# An antibody Fv against a DUF4250 domain-containing protein

The starting design is an antibody Fv that sits across helices and neighbouring loop and strand residues of its target, a DUF4250 domain-containing protein from Gammaproteobacteria. All structures here are computed models, and all binding outcomes are predictions drawn from them, not measurements.

Target sequence: MELEHPEHLNPFILLGIVNEKLRLTCNSLDQLADEMDMSKQEIESQLHKIRFHYQPLNNQFVQD

Starting design: VH: QVQLVQSGAEVKKPGSSVKVSCKASGYTSNNATIHWVRQAPGQGLEWMGEIILFFGRIDYNQRFKGRVTITADESTSTAYMELSSLRSEDTAVYYCARTQYSDDDDIEIWGQGTLVTVSS VL: DIVMTQTPLSLSVTPGQPASISCRSSQSVQENGGYALLHWYLQKPGQSPQLLIYEASKRASGVPDRFSGSGSGTDFTLKISRVEAEDVGVYYCMQSATTQDTFGQGTKLEIK

Binder residues carry H: for the heavy chain or L: for the light chain, and residues without a prefix belong to the target. Numbering runs sequentially along each chain, not by an antibody scheme.

The heavy chain surrounds F12 with H:N31, H:I52, H:F54, H:F55 and H:Y101. H:E50 and L:D101 form salt bridges with R51, and H:D106 forms one with K49. CDR-L1 lies along the helix bearing E44, S45 and H48. Each candidate is made from the parent sequence, meaning the best design so far, and compared with it.

## Around R51 and the E44–H48 helix

How does a candidate with H:E50D, H:F54L and H:D104L compare with the parent sequence in affinity? It is predicted to match it closely, and the parent stays.

The shorter H:D50 still pairs with R51, and H:L54 still rests against F12. H:D104 only grazes H8, so leucine has little to lose there. R51 gains a salt bridge with H:D59, but loses its hydrogen bond to L:S96 and lies close to the positive H:R57. These changes may offset one another.

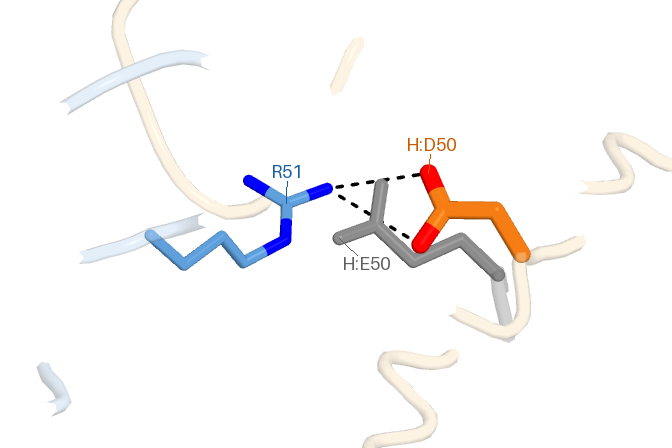
H:E50D beside target R51, with the old side chain in gray, the new one in orange and the target in blue. Each close-up shows one of several predicted models, with close polar atoms joined by dashes; the description keeps to bonds found in a majority of the models.

Is the L:E31L candidate a stronger or weaker binder than the parent sequence? Stronger, by prediction, and it becomes the parent.

Glutamate at this CDR-L1 position puts a negative charge near E44. Leucine instead lies against E44, S45 and H48, and neighbouring L:N32 also meets E44. The likely benefit is twofold: repulsion disappears, and a nonpolar side chain covers the helix surface.

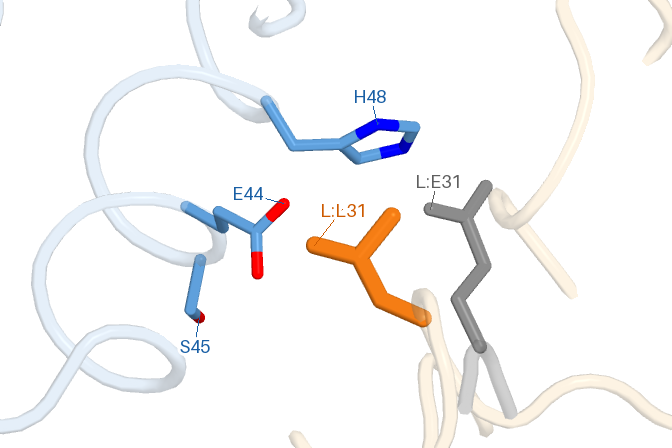
L:E31L with target E44, S45 and H48.

If H:F54V, H:S102L and L:S96E go into the binder, is the complex more or less stable? It is computed to be less stable, so none is kept.

H:V54 still touches F12, H:L102 stays at the fringe of H8, L9 and N10, and L:E96 keeps the backbone hydrogen bonds to H48 and R51. Only the contact of L:L31 with S45 disappears. Valine may cover F12 less fully than a ring, but the contacts identify no clear cause.

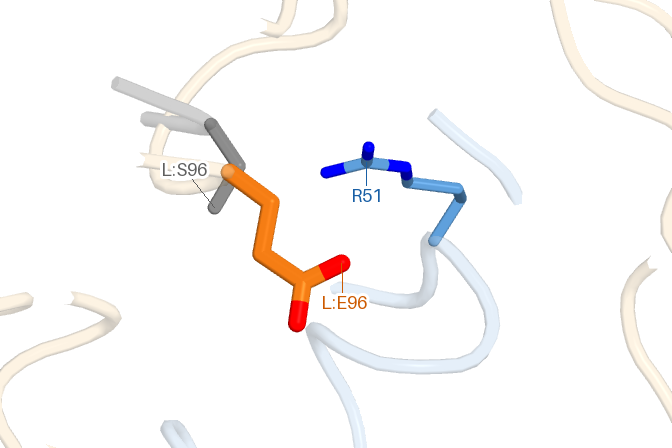
L:S96E with target R51.

## CDR-H1 and the surface around F12

Does H:N31Y reduce the binder's affinity? No, it raises the predicted affinity and is carried forward.

Asparagine in this CDR-H1 position reaches only F12, whereas tyrosine spans N10, F12 and I13. Its broad ring plausibly buries more of this largely hydrophobic patch.

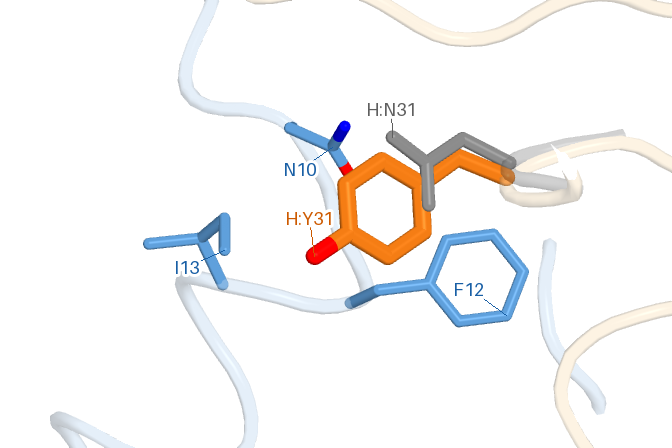
H:N31Y with target N10, F12 and I13.

Which binds more strongly, the parent sequence or a candidate with H:Y31R, H:R57D and L:L31S? The parent is predicted to win by a wide margin, and it stays.

The candidate cannot be placed reliably on the target, so its contacts are unknown. It gives up the ring over F12, the leucine on the helix and an arginine that touches R51 and hydrogen bonds to the D64 backbone. Any of these losses could matter.

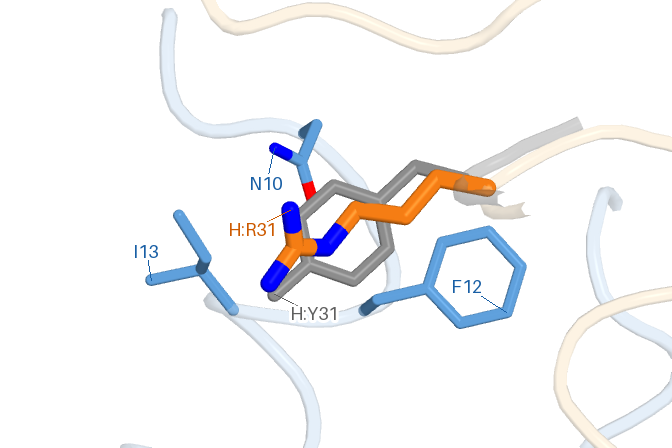
H:Y31R with target N10, F12 and I13.

## The light chain near H48, and the heavy loops

Would one expect L:L37F to bind less well than the parent sequence? No, comparable binding is expected, and the parent is unchanged.

Leucine in this CDR-L1 position touches H48, and phenylalanine adds S45. Meanwhile L:N32 loses its packing against E44, which may cancel the gain.

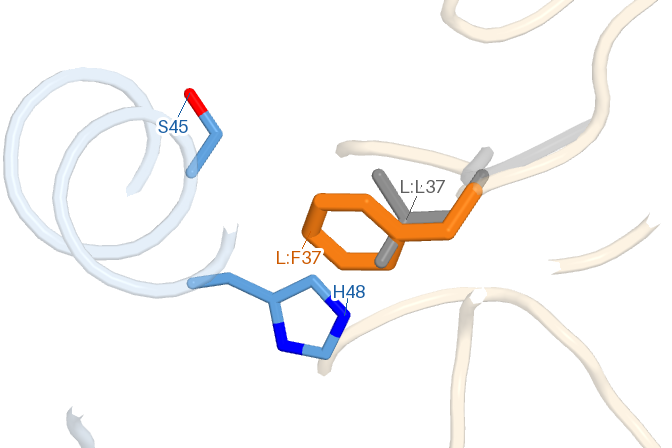
L:L37F with target S45 and H48.

How does L:A97H compare with the parent sequence in affinity? The prediction is a close match, so alanine stays.

This CDR-L3 residue goes from brushing H48 to hydrogen bonding with it through the backbone. L:T99 settles against R51, while H:F55 loses L15. An added hydrogen bond need not bring a net benefit.

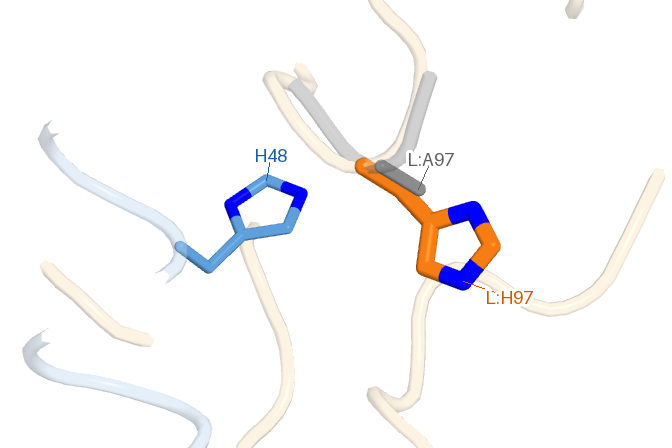
L:A97H with target H48.

Is a candidate with H:F55M, L:L37Y and L:T99E a stronger or weaker binder? It is predicted to be much weaker and is dropped.

H:F55 in CDR-H2 contacts a hydrophobic cluster of F12, L15, I50 and F52, of which methionine retains only F12 and F52. L:Y37 still meets H48 and L:E99 remains peripheral, but L:L31 loses E44 and H48. Poorer packing by both chains probably contributes, although no single mutation can be blamed.

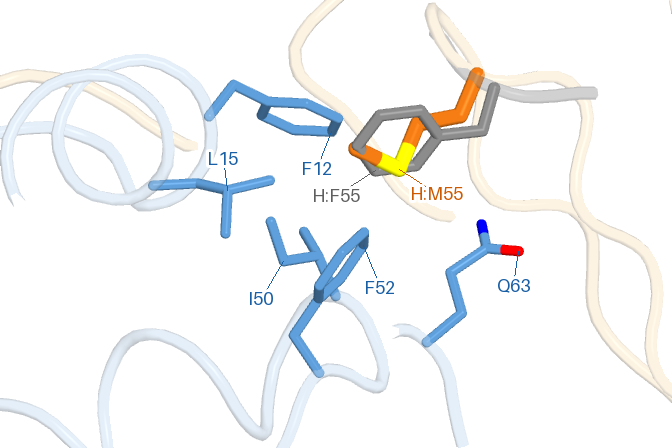
H:F55M with target F12, L15, I50, F52 and Q63.

With H:S102H, L:Y35S and L:T99E, is the complex more or less stable? Less stable in the model, so the parent remains.

H:H102 makes little contact, like the serine it replaces. L:S35 trades tyrosine's packing against E42 and S45 for a backbone hydrogen bond to S45, and L:E55 switches from S45 to a salt bridge with K49. L:E99 now brings its negative charge near D64. That repulsion and the lost packing, including H:Y31 against N10, could outweigh the new bonds.

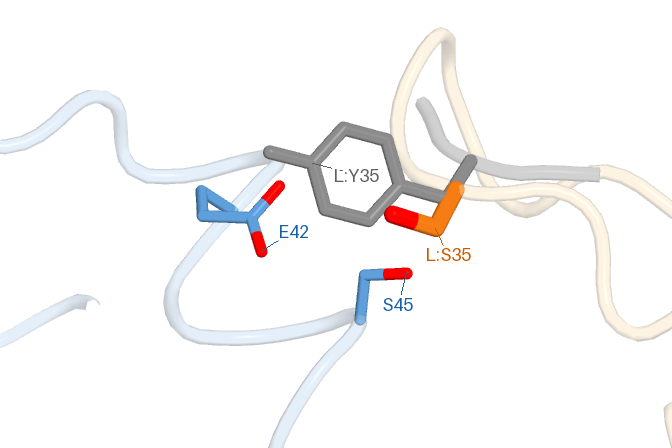
L:Y35S with target E42 and S45, the old binder laid onto the new pose.

Does L:T99I reduce affinity? No, predicted affinity is about the same, and threonine is retained.

Threonine in this CDR-L3 position only skims R51 and D64. Isoleucine rests against both, and H:R57 gains a hydrogen bond to the R51 backbone. The contacts do not explain why this brings no advantage.

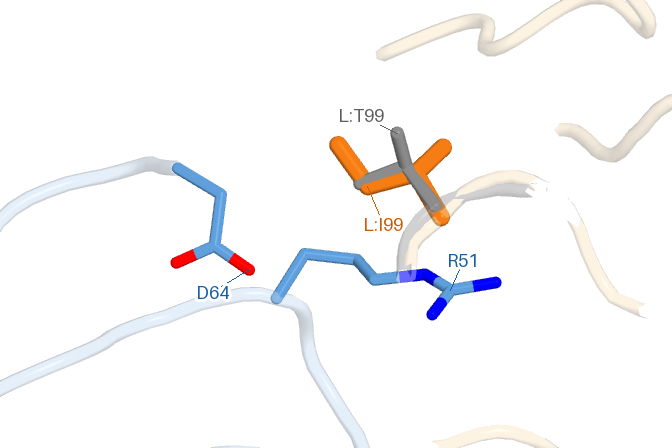
L:T99I with target R51 and D64.

## The heavy chain over F12 and K49

Which binds more strongly, H:A32W or the parent sequence? The parent, by a large predicted margin, so it stays.

Despite its bulk, tryptophan makes hardly more contact with F12 than alanine does, and H:D103 loses its hydrogen bond to the N10 backbone. One inference is that this CDR-H1 position has little room, and a large ring there disturbs CDR-H3.

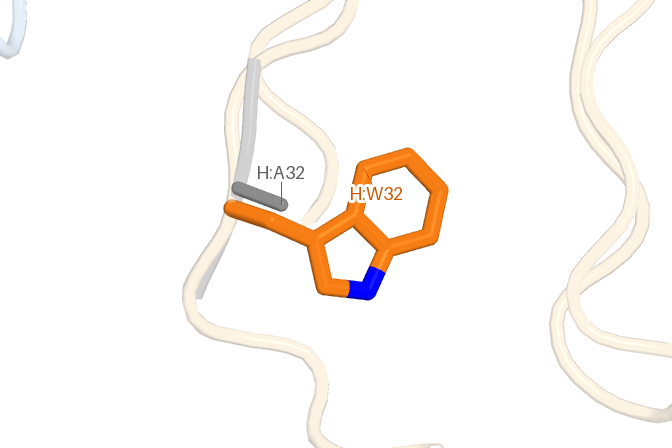
H:A32W, with no target residue close enough to be drawn.

Would one expect H:I52F, H:R57L and H:Y101F together to bind less well than the parent sequence? Yes, far weaker binding is expected, and all are discarded.

H:F52 keeps I50 and R51 but loses F12, so a bigger hydrophobic residue need not cover more. H:L57 touches only Q63, giving up R51 and the hydrogen bond to the D64 backbone. H:F101 preserves tyrosine's contacts with P11, F12 and K49 and adds I50. The visible losses lie mainly in CDR-H2, but the mutations' effects cannot be separated.

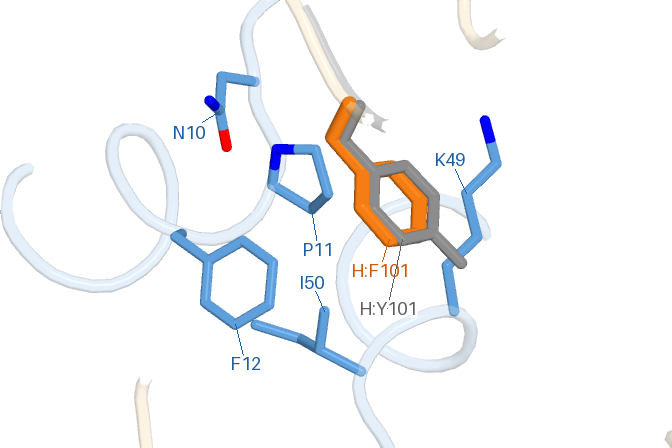
H:Y101F with target N10, P11, F12, K49 and I50.

How does H:Y31G compare with the parent sequence? Its predicted affinity falls short, and tyrosine stays.

Without a side chain, the position loses N10 and I13 and scarcely reaches F12. H:F55 also loses L15. Both glycine and asparagine rank below tyrosine, which supports the idea that broad coverage matters here.

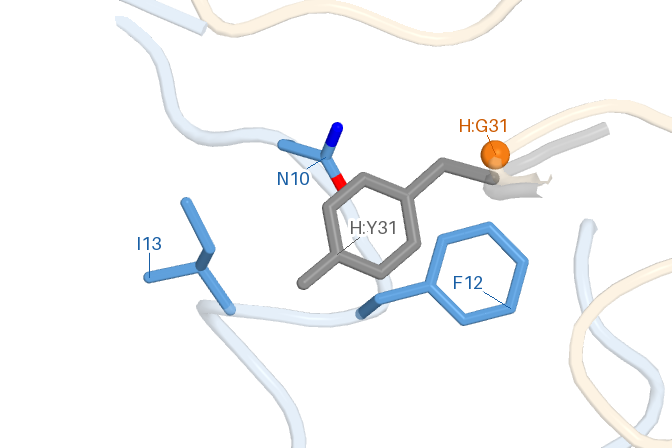
H:Y31G with target N10, F12 and I13.

Is H:D106Y a stronger or weaker binder than the parent sequence? Far weaker, by prediction, and it is not kept.

Aspartate in CDR-H3 pairs with K49, while the uncharged tyrosine finds no lasting partner. The binder shifts, H:Y101 loses K49, H:D103 loses its bond to N10, and L:L31 leaves E44. New contacts, including a salt bridge from L:E55 to K49, do not compensate. The aspartate seems to help position the whole binder.

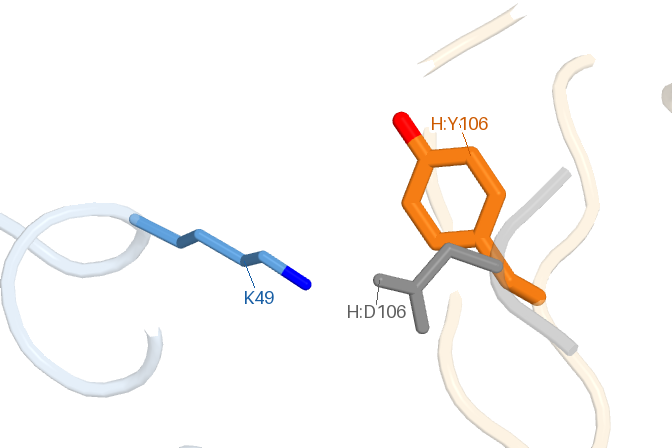
H:D106Y with target K49.

## From S45 to R51 and the hydrophobic cluster

If L:Y35T, L:L37F and L:A97H go in together, is the complex more or less stable? It is predicted to be more stable, and this candidate becomes the parent.

L:T35 replaces tyrosine's packing against E42 and S45 with backbone and side-chain hydrogen bonds to S45. L:F37 covers S45 as well as H48, and L:H97 bonds to H48 through both backbone and side chain. L:E55 moves from S45 to K49 and L:T99 meets R51, while L:N32 lets go of E44.

L:L37F and L:A97H are each neutral alone, but L:Y35T is never tested alone, so the gain may come from threonine or from the combination. Perhaps the smaller residue lets its neighbours fit the helix more closely.

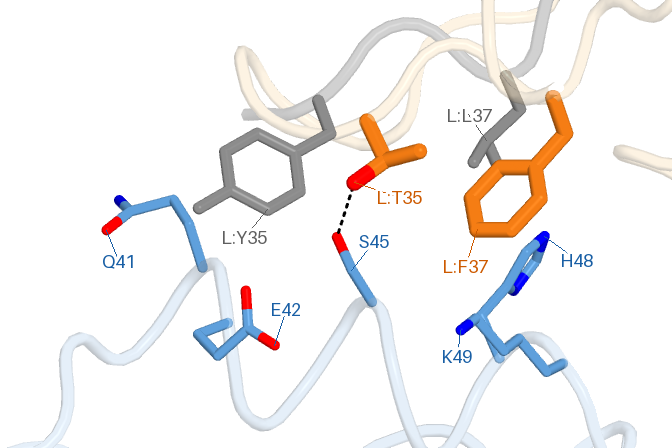
L:Y35T and L:L37F with target Q41, E42, S45, H48 and K49.

Do H:F54V, H:F55Y and L:D101K reduce affinity? Yes, predicted affinity falls, and the parent stands.

H:V54 still touches F12, but H:Y55 loses L15 and I50, perhaps because a hydroxyl suits the nonpolar cluster poorly. L:K101 replaces a salt bridge with a positive charge beside R51, which also loses its contacts with H:E50 and H:I52. Both repulsion and reduced packing are plausible causes.

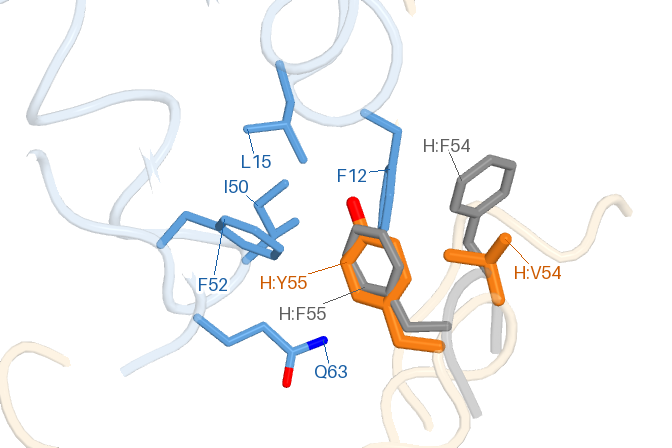
H:F55Y and H:F54V with target F12, L15, I50, F52 and Q63.

## The whole interface

The best design of the series carries H:N31Y, L:E31L, L:Y35T, L:L37F and L:A97H. It is predicted to bind far better than the start, and its interface is modelled with confidence.

Final design: VH: QVQLVQSGAEVKKPGSSVKVSCKASGYTSNYATIHWVRQAPGQGLEWMGEIILFFGRIDYNQRFKGRVTITADESTSTAYMELSSLRSEDTAVYYCARTQYSDDDDIEIWGQGTLVTVSS VL: DIVMTQTPLSLSVTPGQPASISCRSSQSVQLNGGTAFLHWYLQKPGQSPQLLIYEASKRASGVPDRFSGSGSGTDFTLKISRVEAEDVGVYYCMQSHTTQDTFGQGTKLEIK

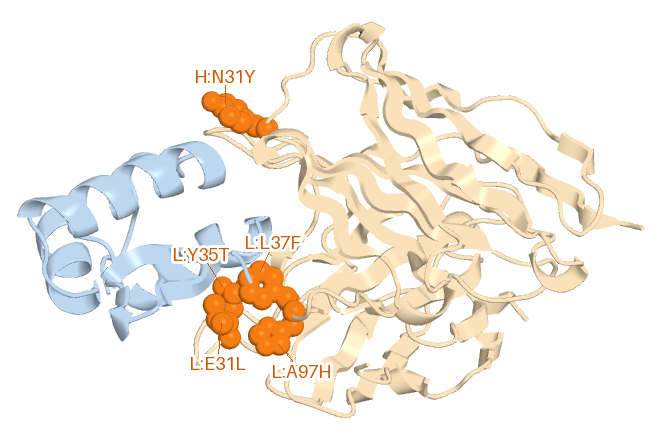
The final complex, with the target in pale blue, the binder in pale orange and side chains that differ from the start as orange spheres.

Around F12, the predictions favor broad hydrophobic coverage: an aromatic H:Y31, supported by H:I52, H:F55 and H:Y101, with a small H:A32 alongside. On the helix bearing E44, S45 and H48, they favor nonpolar L:L31, together with the set of aromatic L:F37 and hydrogen-bonding L:T35 and L:H97. The target's basic residues are best met by acids, with H:D106 at K49 and H:E50 and L:D101 at R51. Support is most direct for H:Y31, H:A32, H:D106 and L:L31, where single mutations change the outcome.

The predictions argue against an acid facing E44, bulk at H:A32, and stripping away the H:Y31 ring or the H:D106 charge. Less certainly, since the evidence comes from combined mutations, they disfavor an acid near D64, lysine in place of L:D101, and replacements that reduce the contacts of H:I52, H:F55 or H:R57.